The target is a DUF302 domain-containing protein from Rhodobacterales.

Target sequence: MRILMALVTGVFLAGTAMAGDNGIIRKESAQGVDETMDALQSALEGAGLTIFARVDHGAGAEGVGEDIGASQLLIFGNPKLGTQAMLDDRSAGLFLPMKVAVFEDETGKTMIAYEDPAAMLGQLGGVAEDAAYIQTMTGALGTFTDGAAQ

Starting minibinder sequence: QKEKYFKARATYAIYKKNKRIYENLKKSGDLDEEDLKKFKKYLDKMEEFFKKHGIDPNKPDEDKEQAKLFSKIMFQ

Backbone model:
């Protein structure tokens, strides 16, 4: 028997996504780690981005006898944006391709974490603080992760 | 049978999220037109899959006959 209890009337819980002091954006997902990762990967692939790797940190931890809960990392790229950053400063290649972590925290919540592109790239000497690719990366990452989190 | 039905519903959920992501990227301009075309083509393929098998992409969970059909196609 299936209970249809998805109706949340009169309550709007908007997750606040804020970059912390270390330039990492964190937001909560309403789905489990696998579901969040699957939705994110599907959207990125559909949008034509390259998926370089999907790393299962949880399985890695089990391999050394530790339990960190569900924890995965998605590594993906858009050469249209990444190449522009590396043309401006070759050191940008240290921070690219982009990465998103999805994991279960100590309280059992599913969390998404990724580097704020402005914090990640904007401190490089050759990268303008207001570079168009920073704005595009920031907006796109926010949209992909917001959609995957719902 | 239960696992297959759950997998069909998971596929529907991914499609709905992807469609919302596409619309938001189109609105914001944070994905260029070439990649928006690729994304739309990708979504159209998923819709075509649903239609080819007689599945309404808006109602796979709510229509018992469509859920039954999807399960039969996926796990014959």
């Amino acid at each position: 028997m299936r209970i249809l209890m998805a109706l949340v009337t009169g309550v709007f819980l908007a997750g606040t996504a804020m970059a912390g002091d270390n330039g990492i954006i964190r937001k909560e997902s309403a789905q489990g780690v696998d579901e969040t990762m699957d939705a994110l990967q599907s959207a990125l692939e559909g949008a034509g981005l390259t998926i370089f790797a999907r790393v299962d940190h949880g399985a890695g931890a089990e391999g050394v006898g530790e339990d960190i809960g569900a924890s995965q990392l998605l590594i993906f790229g858009n050469p249209k944006l990444g190449t522009q950053a590396m043309l401006d400063d070759r050191s940008a290649g240290l921070f690219l391709p982009m990465k998103v972590a999805v994991f279960e925290d100590e309280t059992g919540k599913t969390m998404i974490a990724y580097e704020d592109p402005a914090a990640m790239l904007g401190q490089l000497g050759g990268v303008a603080e207001d570079a168009a690719y920073i704005q595009t990366m920031t907006g796109a990452l926010g949209t992909f992760t917001d959609g995957a989190a719902q | 049978q239960k696992e297959k039905y759950f997998k069909a519903r998971a596929t529907y959920a991914i499609y709905k999220k992807n469609k919302r992501i596409y619309e938001n990227l189109k609105k914001s301009g944070d994905l260029d037109e070439e990649d928006l075309k690729k994304f739309k083509k990708y979504l159209d393929k998923m819709e075509e899959f649903f239609k080819k098998h007689g599945i309404d992409p808006n109602k796979p969970d709510e229509d018992k006959e469509q859920a039954k059909l999807f399960s039969k196609i996926m796990f014959q």

The structures and binding effects described here, however plausible, are computed rather than measured.

Changing binder proline 57 to glutamate is flagged as a predicted affinity gain. Neither side chain at this loop position makes steady contact with the target, so the interface does not explain the result. The variant becomes the running best.

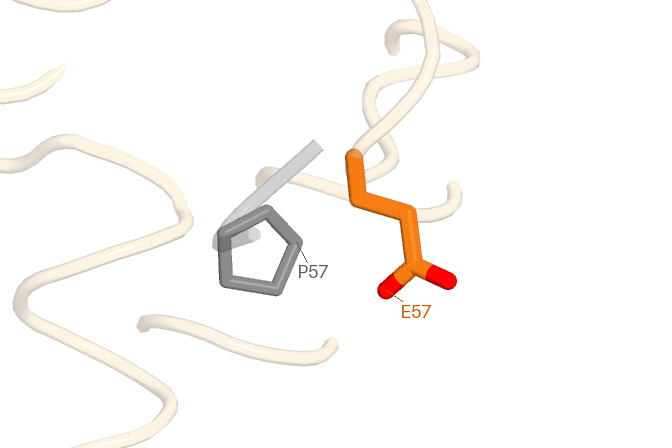
Proline 57 to glutamate, with the old side chain overlaid in gray and the new one in orange; target residues, blue in close-ups, are too distant to appear. Each close-up shows one of several predicted models, with close polar atoms joined by dashes; the text goes by what most predictions agree on, which may be fewer bonds.

For alanine 8 to serine with leucine 31 to valine, the predicted affinity annotation is a steep decline from the running best. Both are loop positions: Ala8 only grazes target Glu45, while Leu31 packs against target Ala47. The shorter valine might lose that reach, but the variant has no reliably modelled pose, and neither substitution is tested alone.

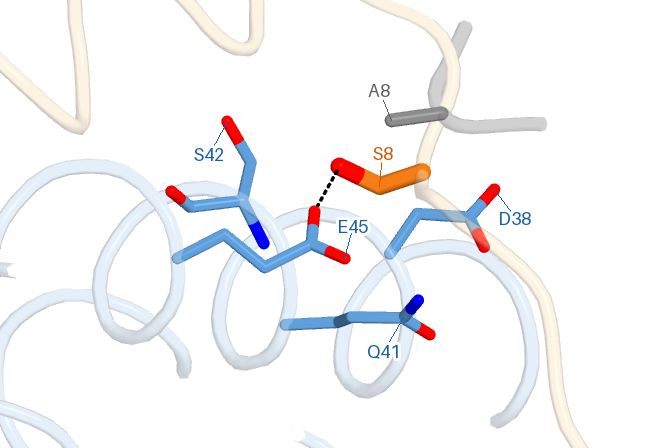
Alanine 8 to serine, near target Asp38, Gln41, Ser42 and Glu45.

Alanine 8 to aspartate with glutamate 34 to arginine is predicted to weaken affinity greatly. Glu34, in the binder's second helix, forms a salt bridge with target Lys80, and Ala8 lies near target Glu45. Each substitution could therefore bring like charges together, although no dependable pose emerges to confirm this.

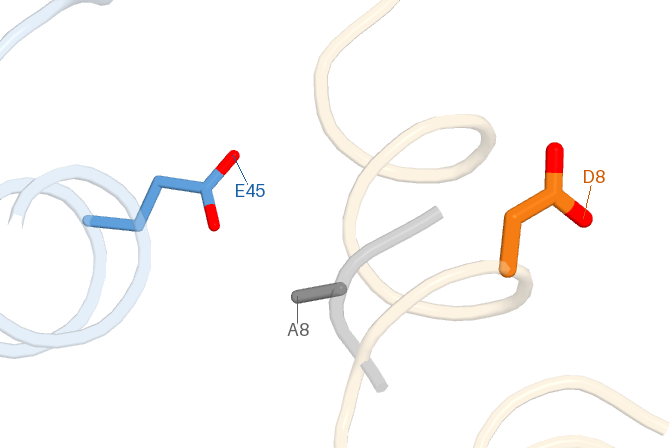
Aspartate in place of alanine 8, overlaid on the earlier pose beside target Glu45.

The variant with aspartate 35 to glutamate and phenylalanine 39 to methionine is predicted to be strongly affinity-lowering. In the second helix, Asp35 pairs with target Lys80, while Phe39 lies against target Ala43, Gly46 and Ala47 and shares a backbone hydrogen bond with that glycine. Such small residues leave a shallow surface that plausibly suits a flat ring better than a flexible chain. The variant cannot be placed with confidence, so the cause remains open.

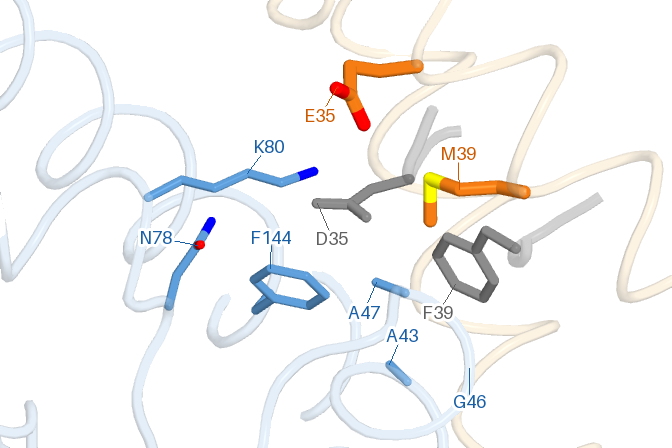
Aspartate 35 to glutamate and phenylalanine 39 to methionine, overlaid on the earlier pose with target Ala43, Gly46, Ala47 and Lys80.

Alanine 10 to arginine, aspartate 30 to histidine, aspartate 35 to phenylalanine and serine 71 to asparagine are together flagged as a predicted affinity gain. Where Ala10 had no steady contact, Arg10 reaches from its loop to pack on target Ser42 and pair with target Glu45. His30, also in a loop, keeps the contact with target Gly139 but not Ala140. Phe35 trades the salt bridge for packing against target Leu49, Asn78 and Lys80, and position 71, in the third helix, stays out of contact.

Elsewhere, binder Lys17 meets target Gln31, binder Asn18 gains a hydrogen bond to the backbone of target Ala39, and binder Leu31 loses its packing on target Ala47. No substitution can be credited individually, and all four enter the running best.

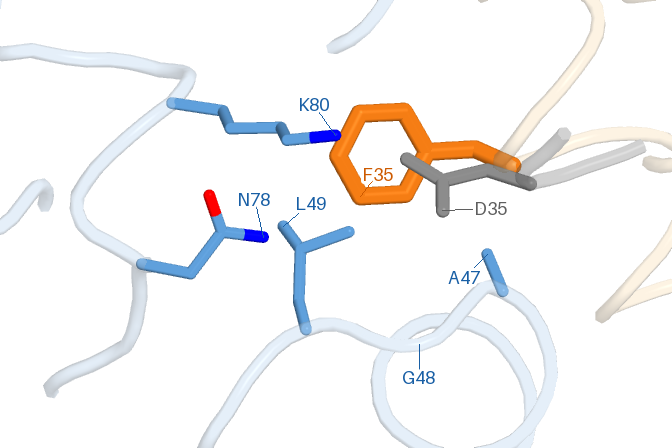
Aspartate 35 to phenylalanine, among target Ala47, Gly48, Leu49, Asn78 and Lys80.

For arginine 9 to glycine with arginine 20 to alanine, the annotation is a predicted improvement over the running best. Both substitutions remove contacts: loop residue Arg9 had a salt bridge with target Asp38, and Arg20, in the first helix, had a hydrogen bond to target Gln150. However, binder Arg10 now packs and pairs with target Glu35, and binder His30 reaches target Ala140, while binder Phe35 leaves target Leu49. A flexible glycine may help the neighboring arginine settle against the acidic surface. Both substitutions are carried forward.

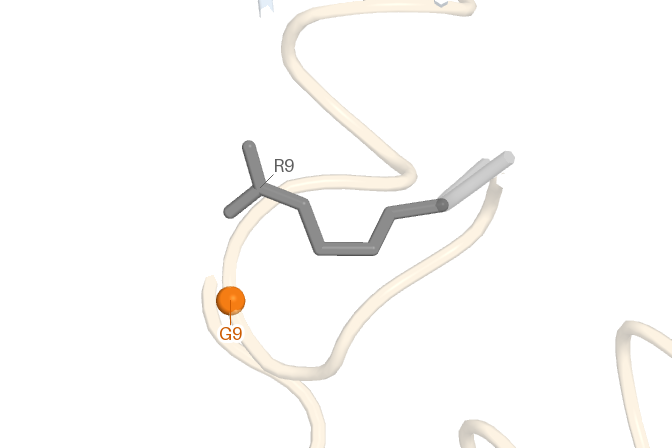
Arginine 9 to glycine, with the old binder overlaid on the new pose and no target residue near enough to draw.

Lysine 2 to leucine, asparagine 18 to histidine, isoleucine 21 to arginine and asparagine 24 to tyrosine are together predicted to weaken affinity sharply, and give no trustworthy pose. Lys2 and Asn24 only brush the target, but the other two are central to the first helix's contacts. Asn18 hydrogen-bonds to target Ser42 and the backbone of target Ala39 and Ala43, and Ile21 packs on target Phe144 and Gly147. Histidine may not reproduce the amide's geometry, and arginine would bring charge to a nonpolar patch.

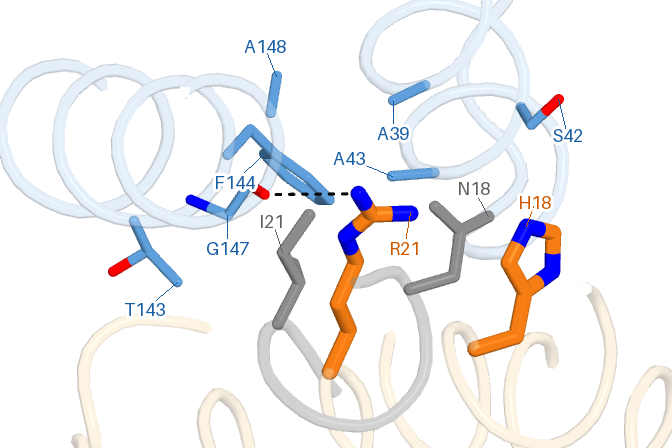
Asparagine 18 to histidine and isoleucine 21 to arginine, with target Ala39, Ser42, Ala43, Phe144 and Gly147.

The variant with lysine 17 to leucine and isoleucine 21 to proline is annotated as strongly affinity-lowering in the prediction. Lys17 lies against target Gln31 and Gln150, polar partners with less to offer leucine. Proline lacks a backbone NH and could distort the first helix just where it meets target Phe144. Without a reliable pose, both explanations are inferences.

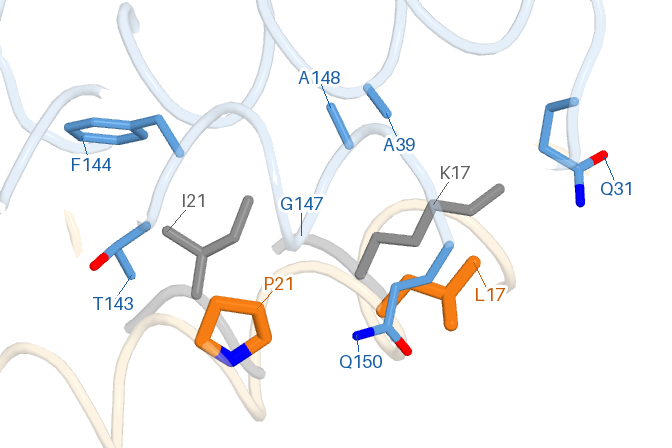
Lysine 17 to leucine and isoleucine 21 to proline, overlaid on the earlier pose with target Gln31, Phe144, Gly147 and Gln150.

Glutamine 1 to asparagine, lysine 2 to arginine, lysine 7 to glutamate and arginine 10 to leucine are flagged together as a predicted affinity loss. The first two remove only glancing contacts. Glu7 gives up the lysine's salt bridge with target Asp38, and Leu10 gives up the arginine's bridges with target Glu35 and Asp38, merely skimming target Ser42. Binder Leu31 gains packing on target Leu81, Ala140 and Phe144, but binder His30, Phe35 and Tyr42 lose contacts. The loss of positive charge opposite an acidic helix is a likely contributor.

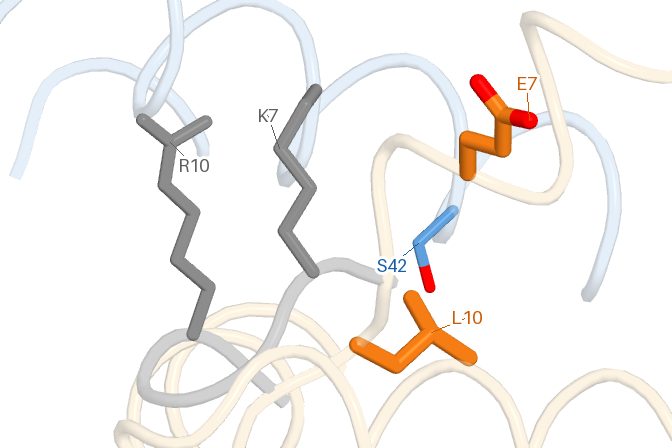
Lysine 7 to glutamate and arginine 10 to leucine, with the old binder overlaid on the new pose near target Ser42.

For lysine 7 to tyrosine, asparagine 18 to phenylalanine, phenylalanine 35 to asparagine and leucine 69 to phenylalanine, the predicted annotation is a large decline from the running best. Phe18 still packs on target Ala39, Ser42 and Ala43, but its ring cannot make the asparagine's hydrogen bonds. Tyr7 loses the bridge to target Asp38, Asn35 touches target Ala47 and Gly48 while leaving Asn78 and Lys80, and position 69 stays out of contact. Binder Arg10 also parts from target Glu35, and binder Ile14 from target Ala39. The polar losses could explain the decline, though none is isolated.

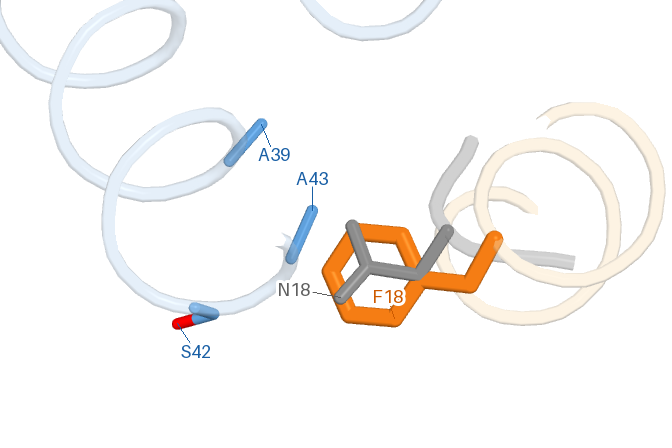
Asparagine 18 to phenylalanine, against target Ala39, Ser42 and Ala43.

Glutamine 1 to arginine with leucine 31 to phenylalanine is expected to weaken affinity substantially. In the running best, Gln1 only grazes target Phe52 and Ala53, and Leu31 lightly touches target Ala47 and Leu49. The variant has no dependable pose, and these slight contacts do not explain so large an effect.

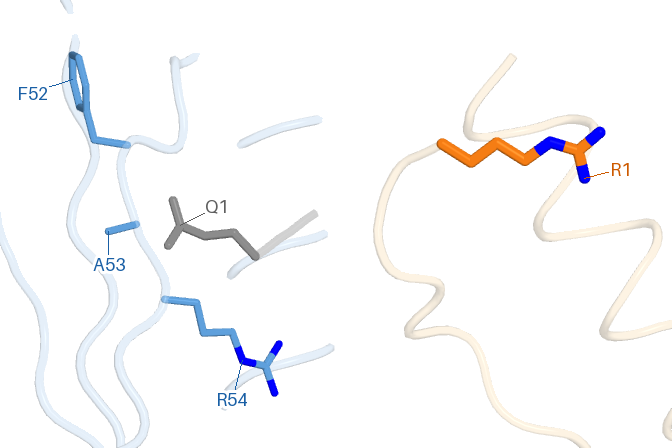
Glutamine 1 to arginine, overlaid on the earlier pose near target Phe52, Ala53 and Arg54.

The variant with arginine 10 to valine alone is predicted to be affinity-lowering. Short, uncharged valine only brushes target Ser42 and cannot replace the salt bridges with target Glu35 and Asp38. New packing of binder Ala8 on target Gln41 does not compensate. This variant isolates the value of Arg10 and, like the earlier leucine, suggests that the site favors a long, positive side chain.

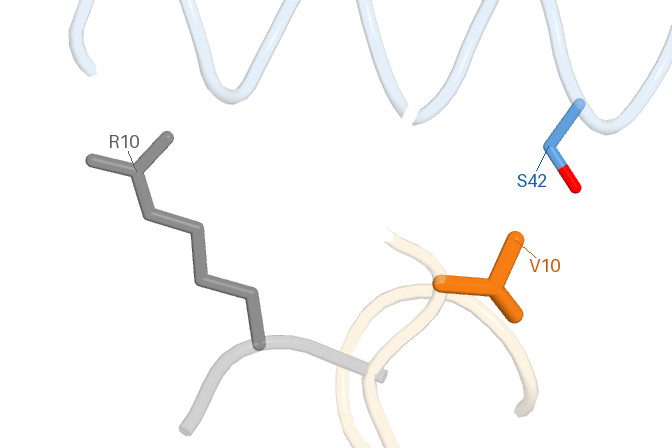
Arginine 10 to valine, with the old binder overlaid on the new pose near target Ser42.

Tyrosine 5 to glutamate with isoleucine 14 to threonine is flagged as a predicted affinity loss. Loop residue Tyr5 packs on target Asp38, Gln41 and Ser42 and hydrogen-bonds to target Glu45, whereas glutamate makes no steady contact with this acidic surface. In the first helix, the smaller, more polar Thr14 only skims target Asp38 and Ala39, where isoleucine packed. Binder Ala8 and Gly9 gain contacts with target Asp38, but binder Arg10 loses target Glu35 and binder His30 loses target Ala140. Either substitution could contribute.

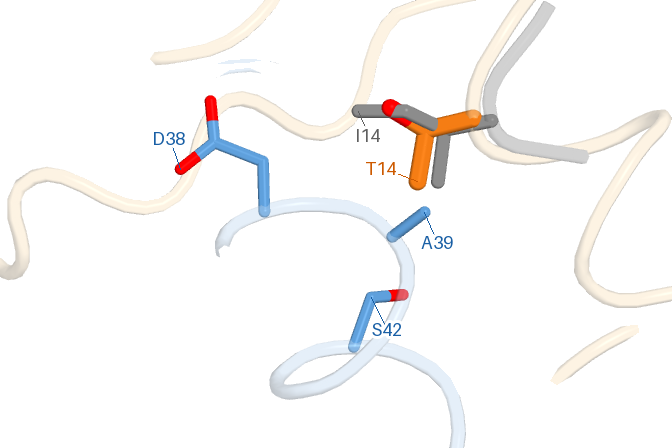
Isoleucine 14 to threonine, beside target Asp38, Ala39 and Ser42.

For phenylalanine 6 to tryptophan, leucine 31 to phenylalanine, glutamate 34 to aspartate and phenylalanine 75 to leucine, the annotation is a steep predicted decline from the running best. Phe6 rests on target Ser42, Glu34 pairs with target Lys80, and Phe75 just touches target Glu45. Aspartate keeps the charge but may lack the reach, and the larger rings at positions 6 and 31 may crowd their surroundings. As in the previous variant carrying Phe31, no reliable pose is found, which casts suspicion on that residue without isolating it.

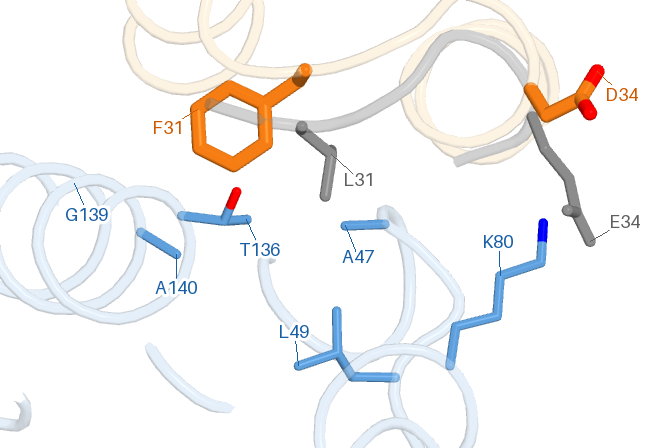
Leucine 31 to phenylalanine and glutamate 34 to aspartate, with target Ala47, Leu49, Lys80 and Ala140.

Isoleucine 21 to threonine with histidine 30 to leucine is predicted to weaken affinity greatly. Thr21 keeps target Phe144 but loses Gly147, and Leu30 keeps target Gly139 but loses Ala140. Binder Asn18 also loses its hydrogen bonds to the target backbone, despite new packing by binder Leu31 and Phe35. Isoleucine may thus help seat the first helix, although the two substitutions cannot be separated.

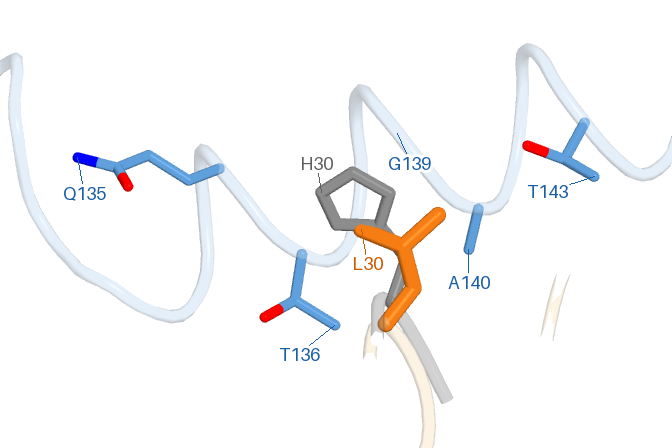
Histidine 30 to leucine, near target Thr136, Gly139, Ala140 and Thr143.

The variant with leucine 25 to phenylalanine and histidine 30 to phenylalanine is annotated as strongly affinity-lowering in the prediction. In the first helix, Phe25 contacts the same target residues as leucine: Ala140, Thr143 and Phe144. Phe30 retains only target Gly139, as Leu30 did, and binder Phe35 shifts from target Gly48 to Leu49. The added bulk may fit poorly, but these modest changes do not account for the size of the effect.

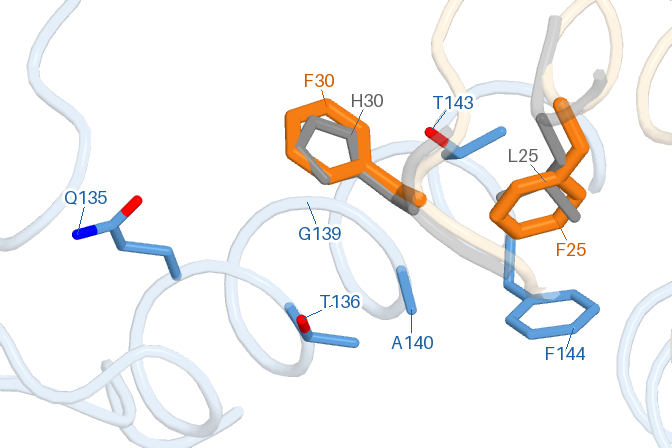
Leucine 25 to phenylalanine and histidine 30 to phenylalanine, with target Gly139, Ala140, Thr143 and Phe144.

Arginine 10 to lysine, asparagine 18 to glutamine, isoleucine 21 to methionine and glutamate 34 to lysine are flagged together as a large predicted affinity loss. The first three preserve chemical class but alter shape at closely engaged positions; glutamine, for example, extends the amide that bonds to target Ser42. Lys34 would meet target Lys80 with a like charge. No convincing pose is available to distinguish these possibilities.

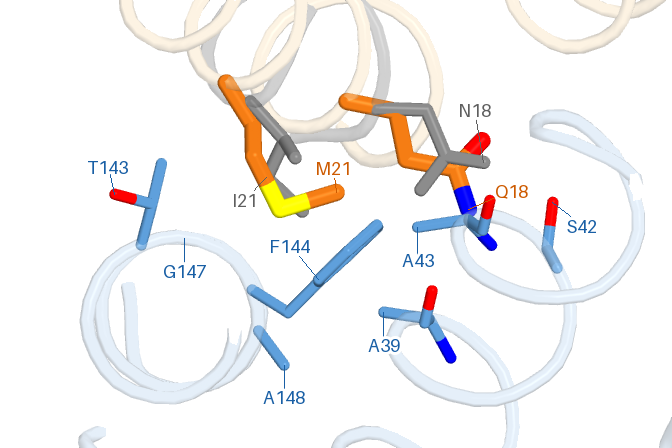
Asparagine 18 to glutamine and isoleucine 21 to methionine, overlaid on the earlier pose with target Ala39, Ser42, Ala43, Phe144 and Gly147.

For alanine 13 to serine with phenylalanine 35 to glutamine, the annotation is a predicted improvement over the running best. Ser13, in the first helix, gains only a light touch on target Glu35. Gln35 merely brushes target Ala47, Leu49, Asn78 and Lys80, where the ring had packed on target Gly48, Asn78 and Lys80. The gains appear elsewhere: binder Arg10 adds a salt bridge with target Asp34, binder Ile21 packs on target Ala43, and binder Leu31 packs on target Ala47. The pair may let the surrounding interface settle more closely, and both substitutions are kept.

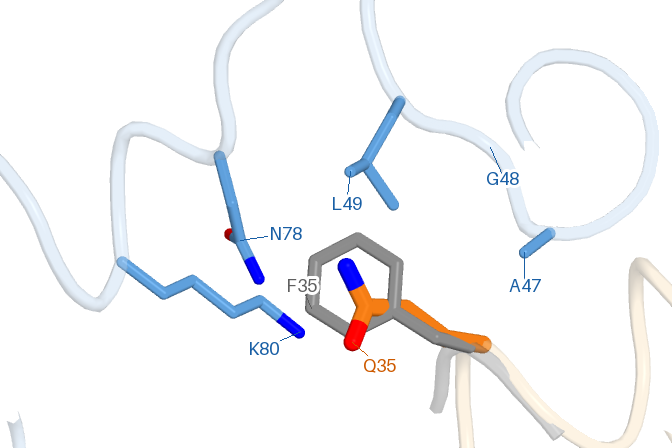
Phenylalanine 35 to glutamine, among target Ala47, Gly48, Leu49, Asn78 and Lys80.

This variant is the overall best, with a confidently modelled interface and predicted binding far better than that of the starting design. It carries Gly9, Arg10, Ser13, Ala20, His30, Gln35, Glu57 and Asn71.

Final sequence: QKEKYFKAGRTYSIYKKNKAIYENLKKSGHLDEEQLKKFKKYLDKMEEFFKKHGIDENKPDEDKEQAKLFNKIMFQ

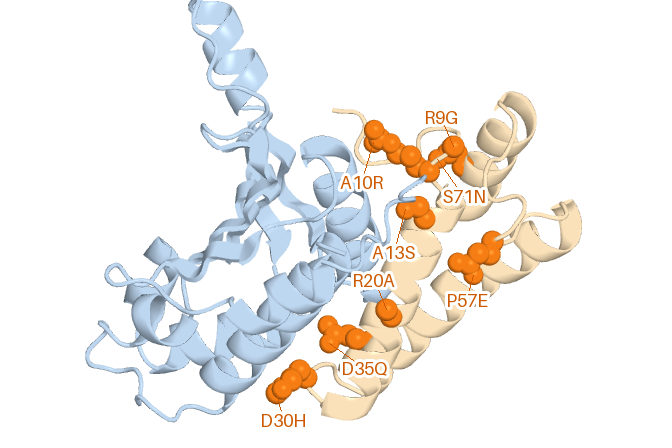
The final complex, with the target in pale blue, the binder in pale orange and side chains that differ from the start as orange spheres.

The predictions favor a binder that matches the target's charges on either side of a shallow, largely nonpolar surface. Target Asp34, Glu35, Asp38 and Glu45 call for long, positive side chains, supplied by binder Lys4, Lys7 and Arg10, with the clearest evidence for Arg10. Target Lys80 is met by acidic binder residues Asp32 and Glu34, while position 35 needs neither a salt bridge nor a ring.

Between these regions, the predictions favor a compact amide at binder position 18 to hydrogen-bond with target Ser42 and the nearby backbone. Aliphatic side chains at binder positions 14, 21, 25 and 31 cover target Ala39, Ala43, Ala47, Thr143, Phe144 and Gly147. Binder Phe39 and Tyr42 lay their rings against target Gly46 and its neighbors, with the tyrosine also hydrogen-bonding to target Ser42, and binder His30 rests on target Gly139 and Ala140.

The changes to avoid are removing the positive charge at binder positions 7 and 10, reversing the charge at 34, replacing Asn18 or Ile21, and putting phenylalanine at 25, 30 or 31. Apart from the result for Arg10, these cautions rest on combined substitutions and are correspondingly less certain.